Side-chain substitutions in a nanobody designed against UbiT

The target is the SCP2 domain of the ubiquinone biosynthesis accessory factor UbiT from Escherichia coli O6:H1: LDDGELEFLEGRWLSIHVRDIDLQWFTSVVNGKLVVSQNAQADVSFSADASDLLMIAARKQDPDTLFFQRRLVIEGDTELGLYVKNLMD

The starting binder is a nanobody (VHH) of 122 residues: EVQVVESGGGLVQPGGSLRLSCAASGFSSSAYIGMIGWYRQAPGNQHERVAIIRGDGSTKYPDSVKGRFTISRDNAKNTGYLQMNSLKSEDTAVYYCATNIIFSKADMAFYWGQGTQVTVSS

Folding the sequences together gives this model.
């Protein structure tokens, strides 16, 4: 489950930026395992306010809707970004 | 200029059907629609997601319309559709089409139509 779902990120970096508190980190997959860094060159970047990210995590808000409202902003590799957004659902 | 235009709304009796269309135009043949979403807003309420269809064909619906509404798309015509069956008075709203249009690997933009009124009334 986790191994197959993580292959898309193997060797590529995802940036997460929480806009309102200016918190940023980067995540990737190395040899099938998630890694986190405070510095990397991102292939795709996600940015949102903390409240919106918490609502997604709590299953109280739809990432597709936040995407259409430009509250969840995705920049960089569009195909990778859209794939990751769909996994947040 | 990119345009997204809804059509197909109207007045219908409870139990009836309507088919909404969402036509996207004004972009080159190298660009394409990524996702299409239908949202609705009744007076005094927030926008509610009604249906999503993604580029891979996967769909999502809220429980309030599941089994009654079907989203589809015709990529050759850059058009999305919402088939609404077994309509109820609670479905009365302005229906909006949302699209994201992908221009290149790193370039996309978002467009919303102006809405089409659906009224379900006996």
């Amino acid at each position: 489950l986790d191994d197959g779902e993580l292959e898309f990120l193997e060797g590529r970096w995802l940036s997460i930026h929480v806009r309102d508190i200016d918190l940023q980190w980067f995540t990737s997959v190395v040899n099938g395992k998630l890694v986190v860094s405070q510095n990397a060159q991102a292939d795709v970047s996600f940015s949102a306010d903390a409240s919106d990210l918490l609502m997604i995590a709590a299953r109280k808000q739809d990432p597709d809707t936040l995407f259409f409202q430009r509250r969840l902003v995705i920049e960089g590799d569009t195909e990778l970004g859209l794939y990751v957004k769909n996994l947040m659902d | 200029e990119v345009q997204v235009v809804e059509s197909g709304g109207g007045l219908v009796q409870p139990g009836g059907s309507l088919r909404l269309s969402c036509a996207a135009s004004g972009f080159s043949s190298s660009a394409y629609i990524g996702m299409i979403g239908w949202y609705r807003q009744a007076p005094g309420n927030q926008h509610e997601r009604v249906a999503i269809i993604r580029g891979d064909g996967s769909t999502k619906y809220p429980d309030s319309v599941k089994g009654r509404f079907t989203i589809s798309r015709d990529n050759a015509k850059n058009t999305g559709y919402l088939q609404m069956n077994s309509l109820k008075s609670e479905d009365t709203a302005v229906y909006y089409c949302a699209t994201n249009i992908i221009f290149s690997k790193a370039d996309m933009a978002f467009y919303w139509g102006q809405g089409t009124q659906v009224t379900v009334s006996s």

Residues are numbered sequentially along each chain, not by an antibody scheme. All structures and outcomes here are computed predictions, untested by experiment.

The target site combines a hydrophobic surface with an acidic patch. Phe67, Phe68 and Leu82 in helices and Ile74 on a strand supply the former, while Asp62, Asp64 and Asp89 supply the latter. In the starting complex, the binder's Met35, Tyr39, Ile52, Ala98, Asn100, Met108, Phe110 and Trp112 gather around the target's phenylalanines, and its Arg49, Arg54 and Lys60 pair with the aspartates. Each mutant is built on and compared with the best design so far, called the incumbent.

The first mutant, G34N/A109D, is a better predicted binder and becomes the incumbent. Neither original residue has a steady contact with the target. In CDR1, Asn34 only grazes target Leu82, whereas in CDR3, Asp109 forms a salt bridge with target Arg70. Elsewhere, binder Met108 gains contact with target Leu82, while binder Ile52 and Lys105 lose target Phe68 and Asp77, respectively. The new charge pair is a plausible source of the gain, but the substitutions are not tested separately.

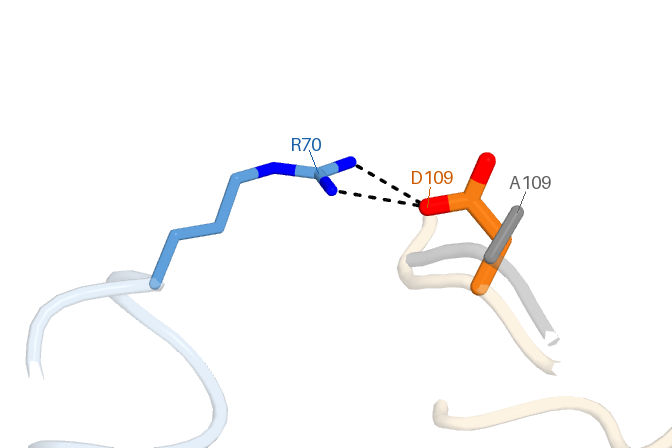
A109D beside target Arg70, with the old side chain in gray, the new one in orange and the target in blue. In every panel, a dashed line is a polar contact in that particular model; the text follows the consensus of the predictions, so the two can differ.

I52P, in CDR2, gives a far poorer predicted binder. Isoleucine rests against target Asp64, which proline scarcely reaches. Binder Met35 also loses target Phe67, and binder Arg49 takes up salt bridges with target Asp64 and Asp89. Proline restricts the backbone and lacks an amide hydrogen, so it may distort this part of the nanobody.

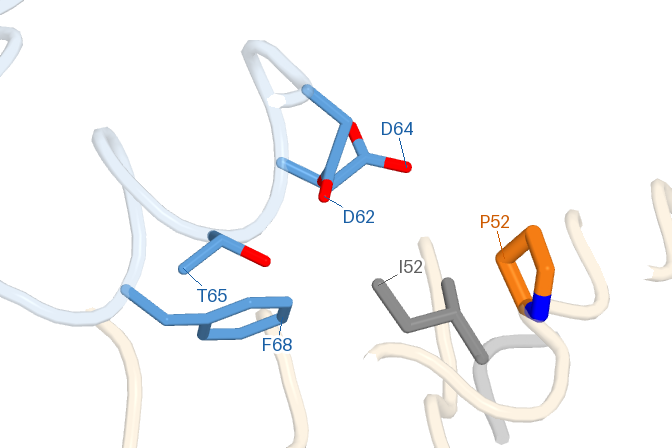
I52P with target Asp62, Asp64, Thr65 and Phe68.

With A106T, in CDR3, the design is a better predicted binder, and the substitution is kept. Alanine merely brushes target Gly76 and Thr78, while threonine settles against Gly76. Glycine leaves the backbone of this target loop accessible, and the somewhat larger side chain probably fits it more closely.

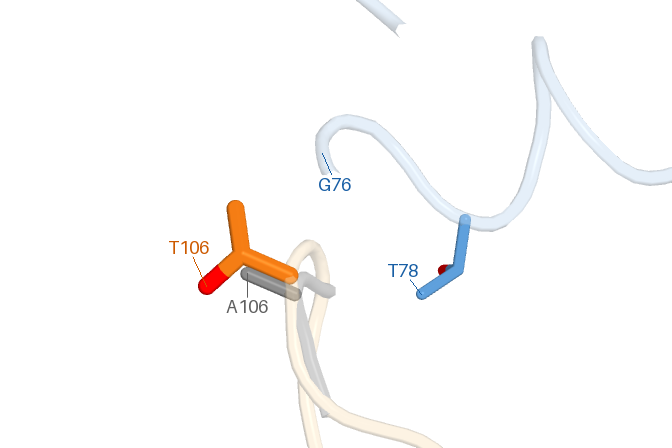
A106T with target Gly76 and Thr78.

F110P, also in CDR3, yields a better predicted binder and the new incumbent. Like phenylalanine, proline lies against target Phe67, Phe68 and Arg70 and hydrogen bonds to Arg70 through its backbone. Some contacts elsewhere disappear, including that of binder Met35 with target Phe67, so the contacts do not explain the gain. Proline may hold the loop in a shape that suits the site.

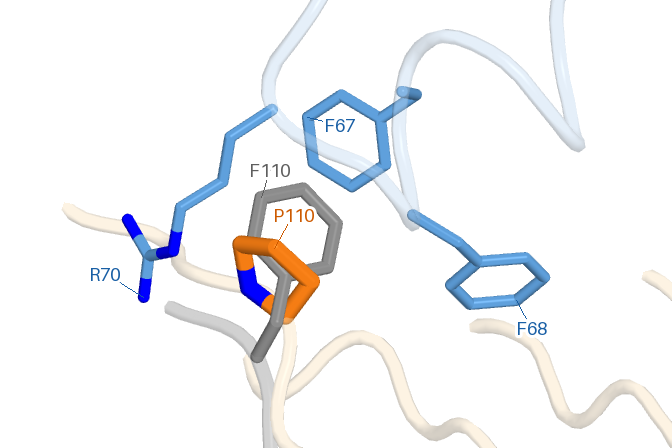
F110P with target Phe67, Phe68 and Arg70.

The CDR1 mutant G37N is a much poorer predicted binder and is set aside. Glycine hardly meets target Phe68, while asparagine presses against it. In exchange, binder Tyr39 loses Phe68, and binder Met35 and Ile52 lose target Asp64. A side chain here appears to crowd its neighbors out of position.

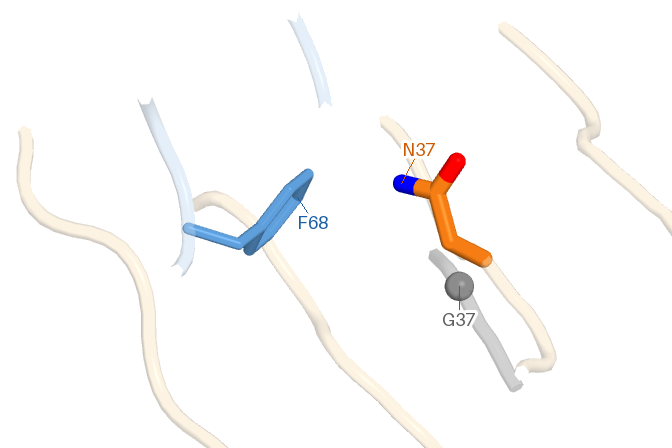
G37N beside target Phe68.

M35E, in CDR1, leaves predicted binding about the same, so methionine stays. Its contacts with target Asp64 and Phe68 give way to a salt bridge between glutamate and target Lys85, but the new negative charge also sits near Asp64. The attraction may be offset by this repulsion and by the loss of methionine's packing.

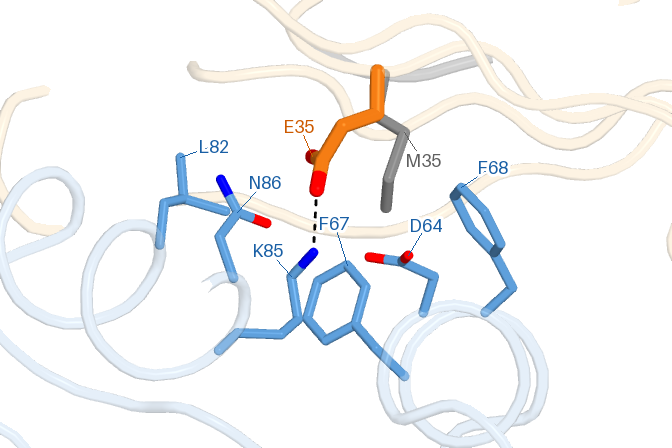
M35E with target Asp64, Phe67, Phe68, Leu82, Lys85 and Asn86.

The double mutant G37Y/R54K is a far poorer predicted binder. Binder Tyr37 lies against target Asp64 and Phe68 and hydrogen bonds to Asp64, but binder Met35 loses both residues and binder Ile52 loses Asp64. In CDR2, Arg54 forms salt bridges with target Asp64 and Asp89 and a hydrogen bond with target Asn86, whereas lysine only skims Asn86. Either substitution could be responsible, although the disturbance resembles that of G37N.

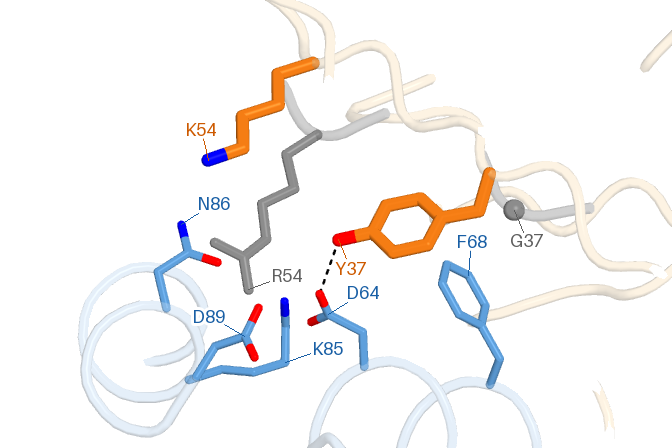
G37Y/R54K with target Asp64, Phe68, Lys85, Asn86 and Asp89.

I36Y makes neither a better nor a poorer predicted binder, and the incumbent stands. Both isoleucine and tyrosine at this CDR1 position have only marginal contact with target Phe68, which suggests that the added ring lies largely outside the interface.

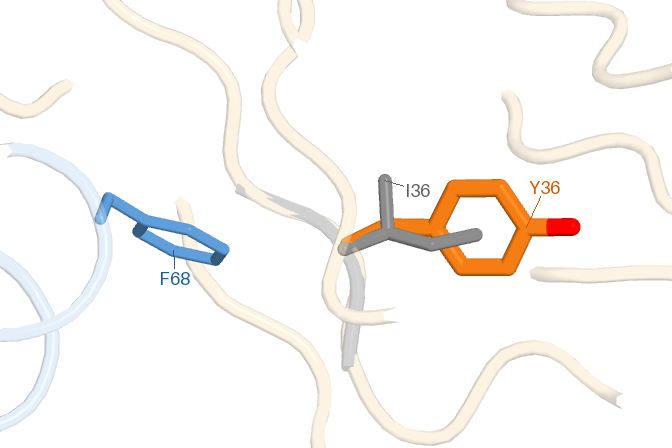
I36Y beside target Phe68.

Predicted binding is essentially unchanged by S104Y, in CDR3. Serine is at the limit of contact with target Thr78, and so is tyrosine. The larger side chain apparently finds no surface to cover, and serine is retained.

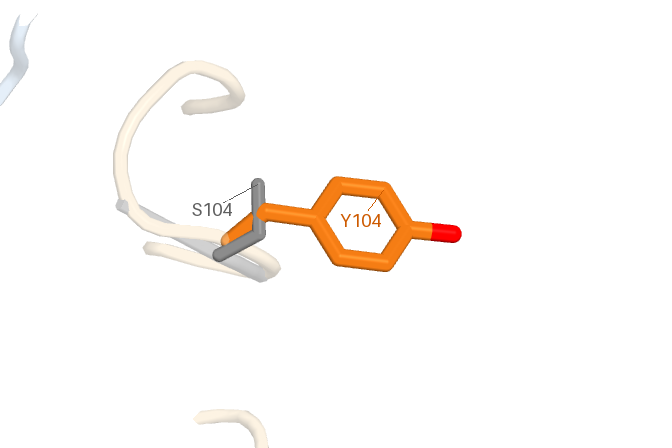
S104Y, with no target residue near enough to be drawn.

N100L, in CDR3, is a comparable predicted binder and is not adopted. Asparagine touches target Phe67, and leucine keeps that contact while extending to target Leu82. A nonpolar side chain suits these partners, but binder Pro110 loses its own contact with Phe67, so packing may simply be redistributed.

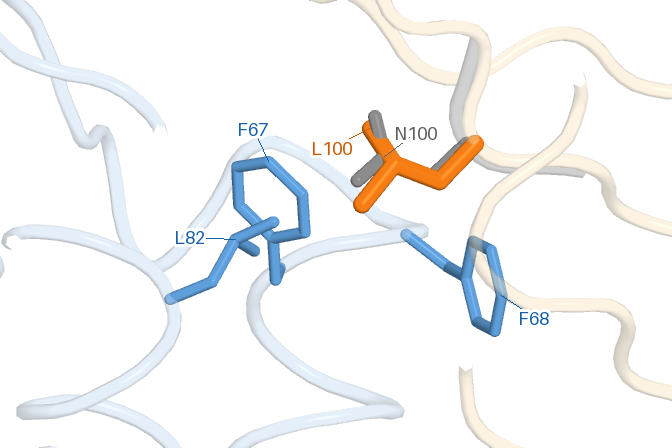
N100L with target Phe67, Phe68 and Leu82.

The combination N100L/T106S is also level with the incumbent in predicted binding. Binder Leu100 again reaches target Leu82 as binder Pro110 loses target Phe67. Binder Ser106 trades threonine's firm contact with target Gly76 for glancing ones with Gly76 and Thr78, much like the original alanine. The contacts do not explain why this carries no evident cost. Neither substitution is kept.

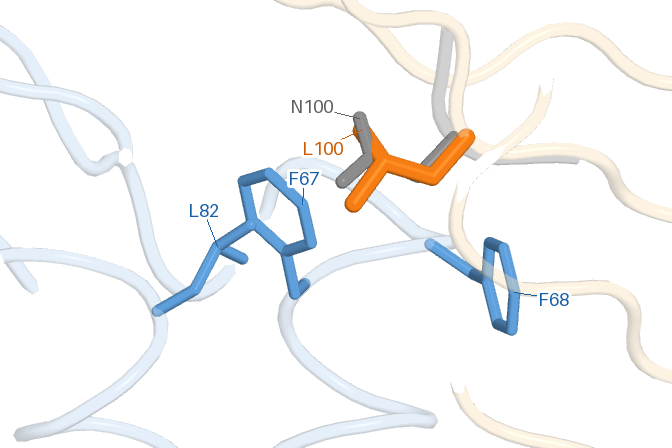
The N100L substitution of N100L/T106S, with target Phe67, Phe68 and Leu82.

R54K/T106N produces no clear change in predicted binding, and the incumbent remains. This time binder Lys54 preserves arginine's salt bridges with target Asp64 and Asp89 and its hydrogen bond with target Asn86. Binder Asn106 stays against target Gly76 and adds a hydrogen bond to the backbone of target Asp77. Lysine thus seems able to serve at position 54, which points to the tyrosine as the likelier problem in G37Y/R54K.

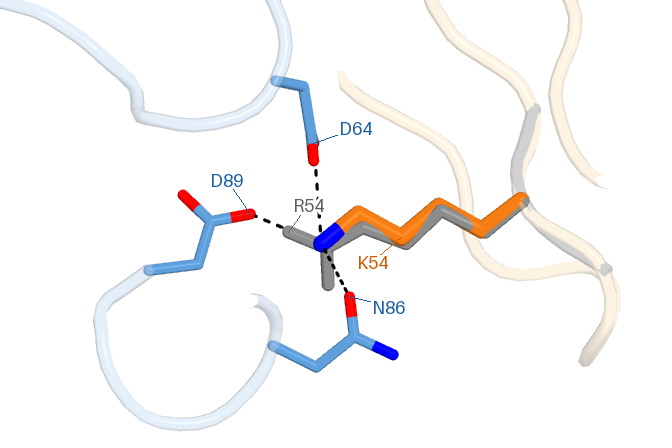
The R54K substitution of R54K/T106N, with target Asp64, Asn86 and Asp89.

K105L, in CDR3, gives an equivalent predicted binder and is not carried forward. Lysine and leucine both hydrogen bond to target Thr78 through the binder's main chain, which probably explains why exchanging the side chain matters so little.

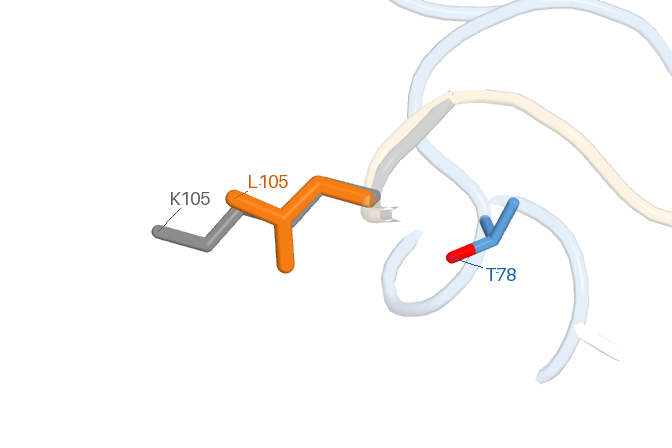
K105L beside target Thr78.

With I52M, predicted binding stays about where it was, and isoleucine is retained. Methionine maintains the contact with target Asp64 and adds target Phe68. Nearby, binder His47 gains a hydrogen bond with target Gln69, while binder Lys60 loses its salt bridge with target Asp62. Such changes may balance, and the position seems to accept a flexible hydrophobic residue far more readily than proline.

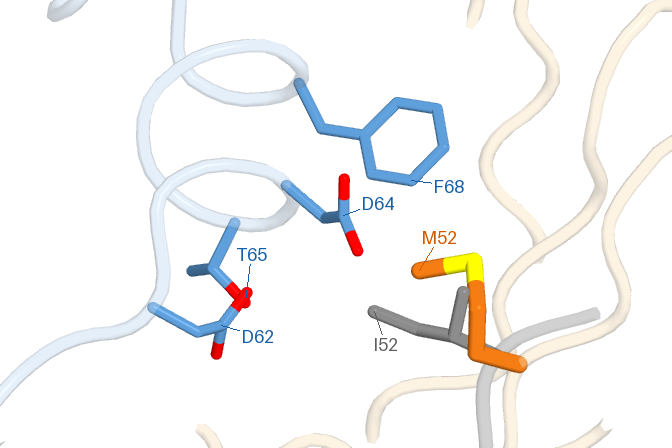
I52M with target Asp62, Asp64, Thr65 and Phe68.

G37I is a much poorer predicted binder than the incumbent. Unlike glycine, isoleucine sits firmly against target Asp64 and Phe68, but binder Met35 and Ile52 lose Asp64 and binder Tyr39 loses Phe68. Mutants with polar, aromatic and aliphatic residues at position 37 all fare badly, suggesting that the limitation is space rather than chemistry.

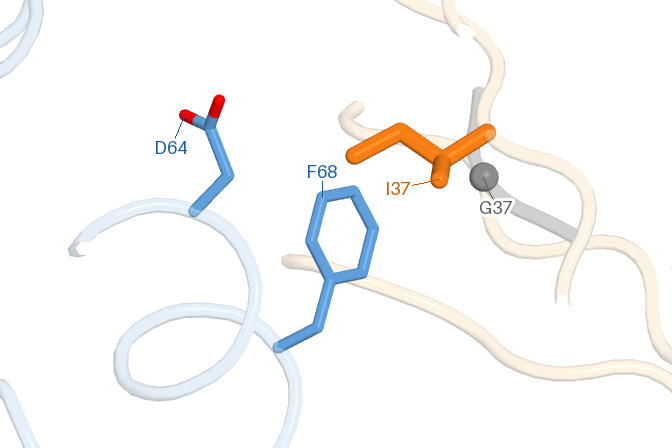
G37I with target Asp64 and Phe68.

The best design overall is G34N/A106T/A109D/F110P, a far better predicted binder than the starting nanobody: EVQVVESGGGLVQPGGSLRLSCAASGFSSSAYINMIGWYRQAPGNQHERVAIIRGDGSTKYPDSVKGRFTISRDNAKNTGYLQMNSLKSEDTAVYYCATNIIFSKTDMDPYWGQGTQVTVSS

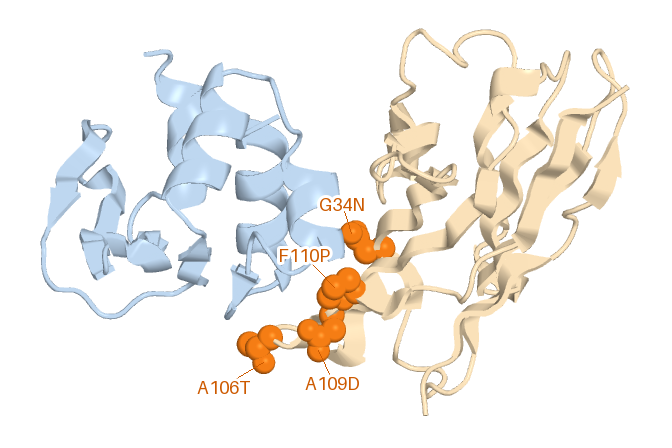
The final complex, with the target in pale blue, the binder in pale orange and the side chains of G34N/A106T/A109D/F110P as orange spheres.

For this target, the predictions favor a largely nonpolar surface around its Phe67 and Phe68, formed by binder Met35, Tyr39, Ala98, Asn100, Met108, Pro110 and Trp112, with Met108 also covering target Ile74 and Leu82. They favor positive side chains at binder positions 49, 54 and 60, facing target Asp62, Asp64 and Asp89, and isoleucine or methionine at binder position 52. In CDR3, they prefer threonine to alanine at 106 and proline to phenylalanine at 110, while 105 contributes through its backbone. Binder Asp109, opposite target Arg70, is favored in combination with binder Asn34.

Extra bulk at binder positions 36 and 104 brings no predicted benefit. The changes to avoid are proline at 52 and a larger residue in place of the binder's Gly37, where new contacts appear to come at the expense of the surrounding interface.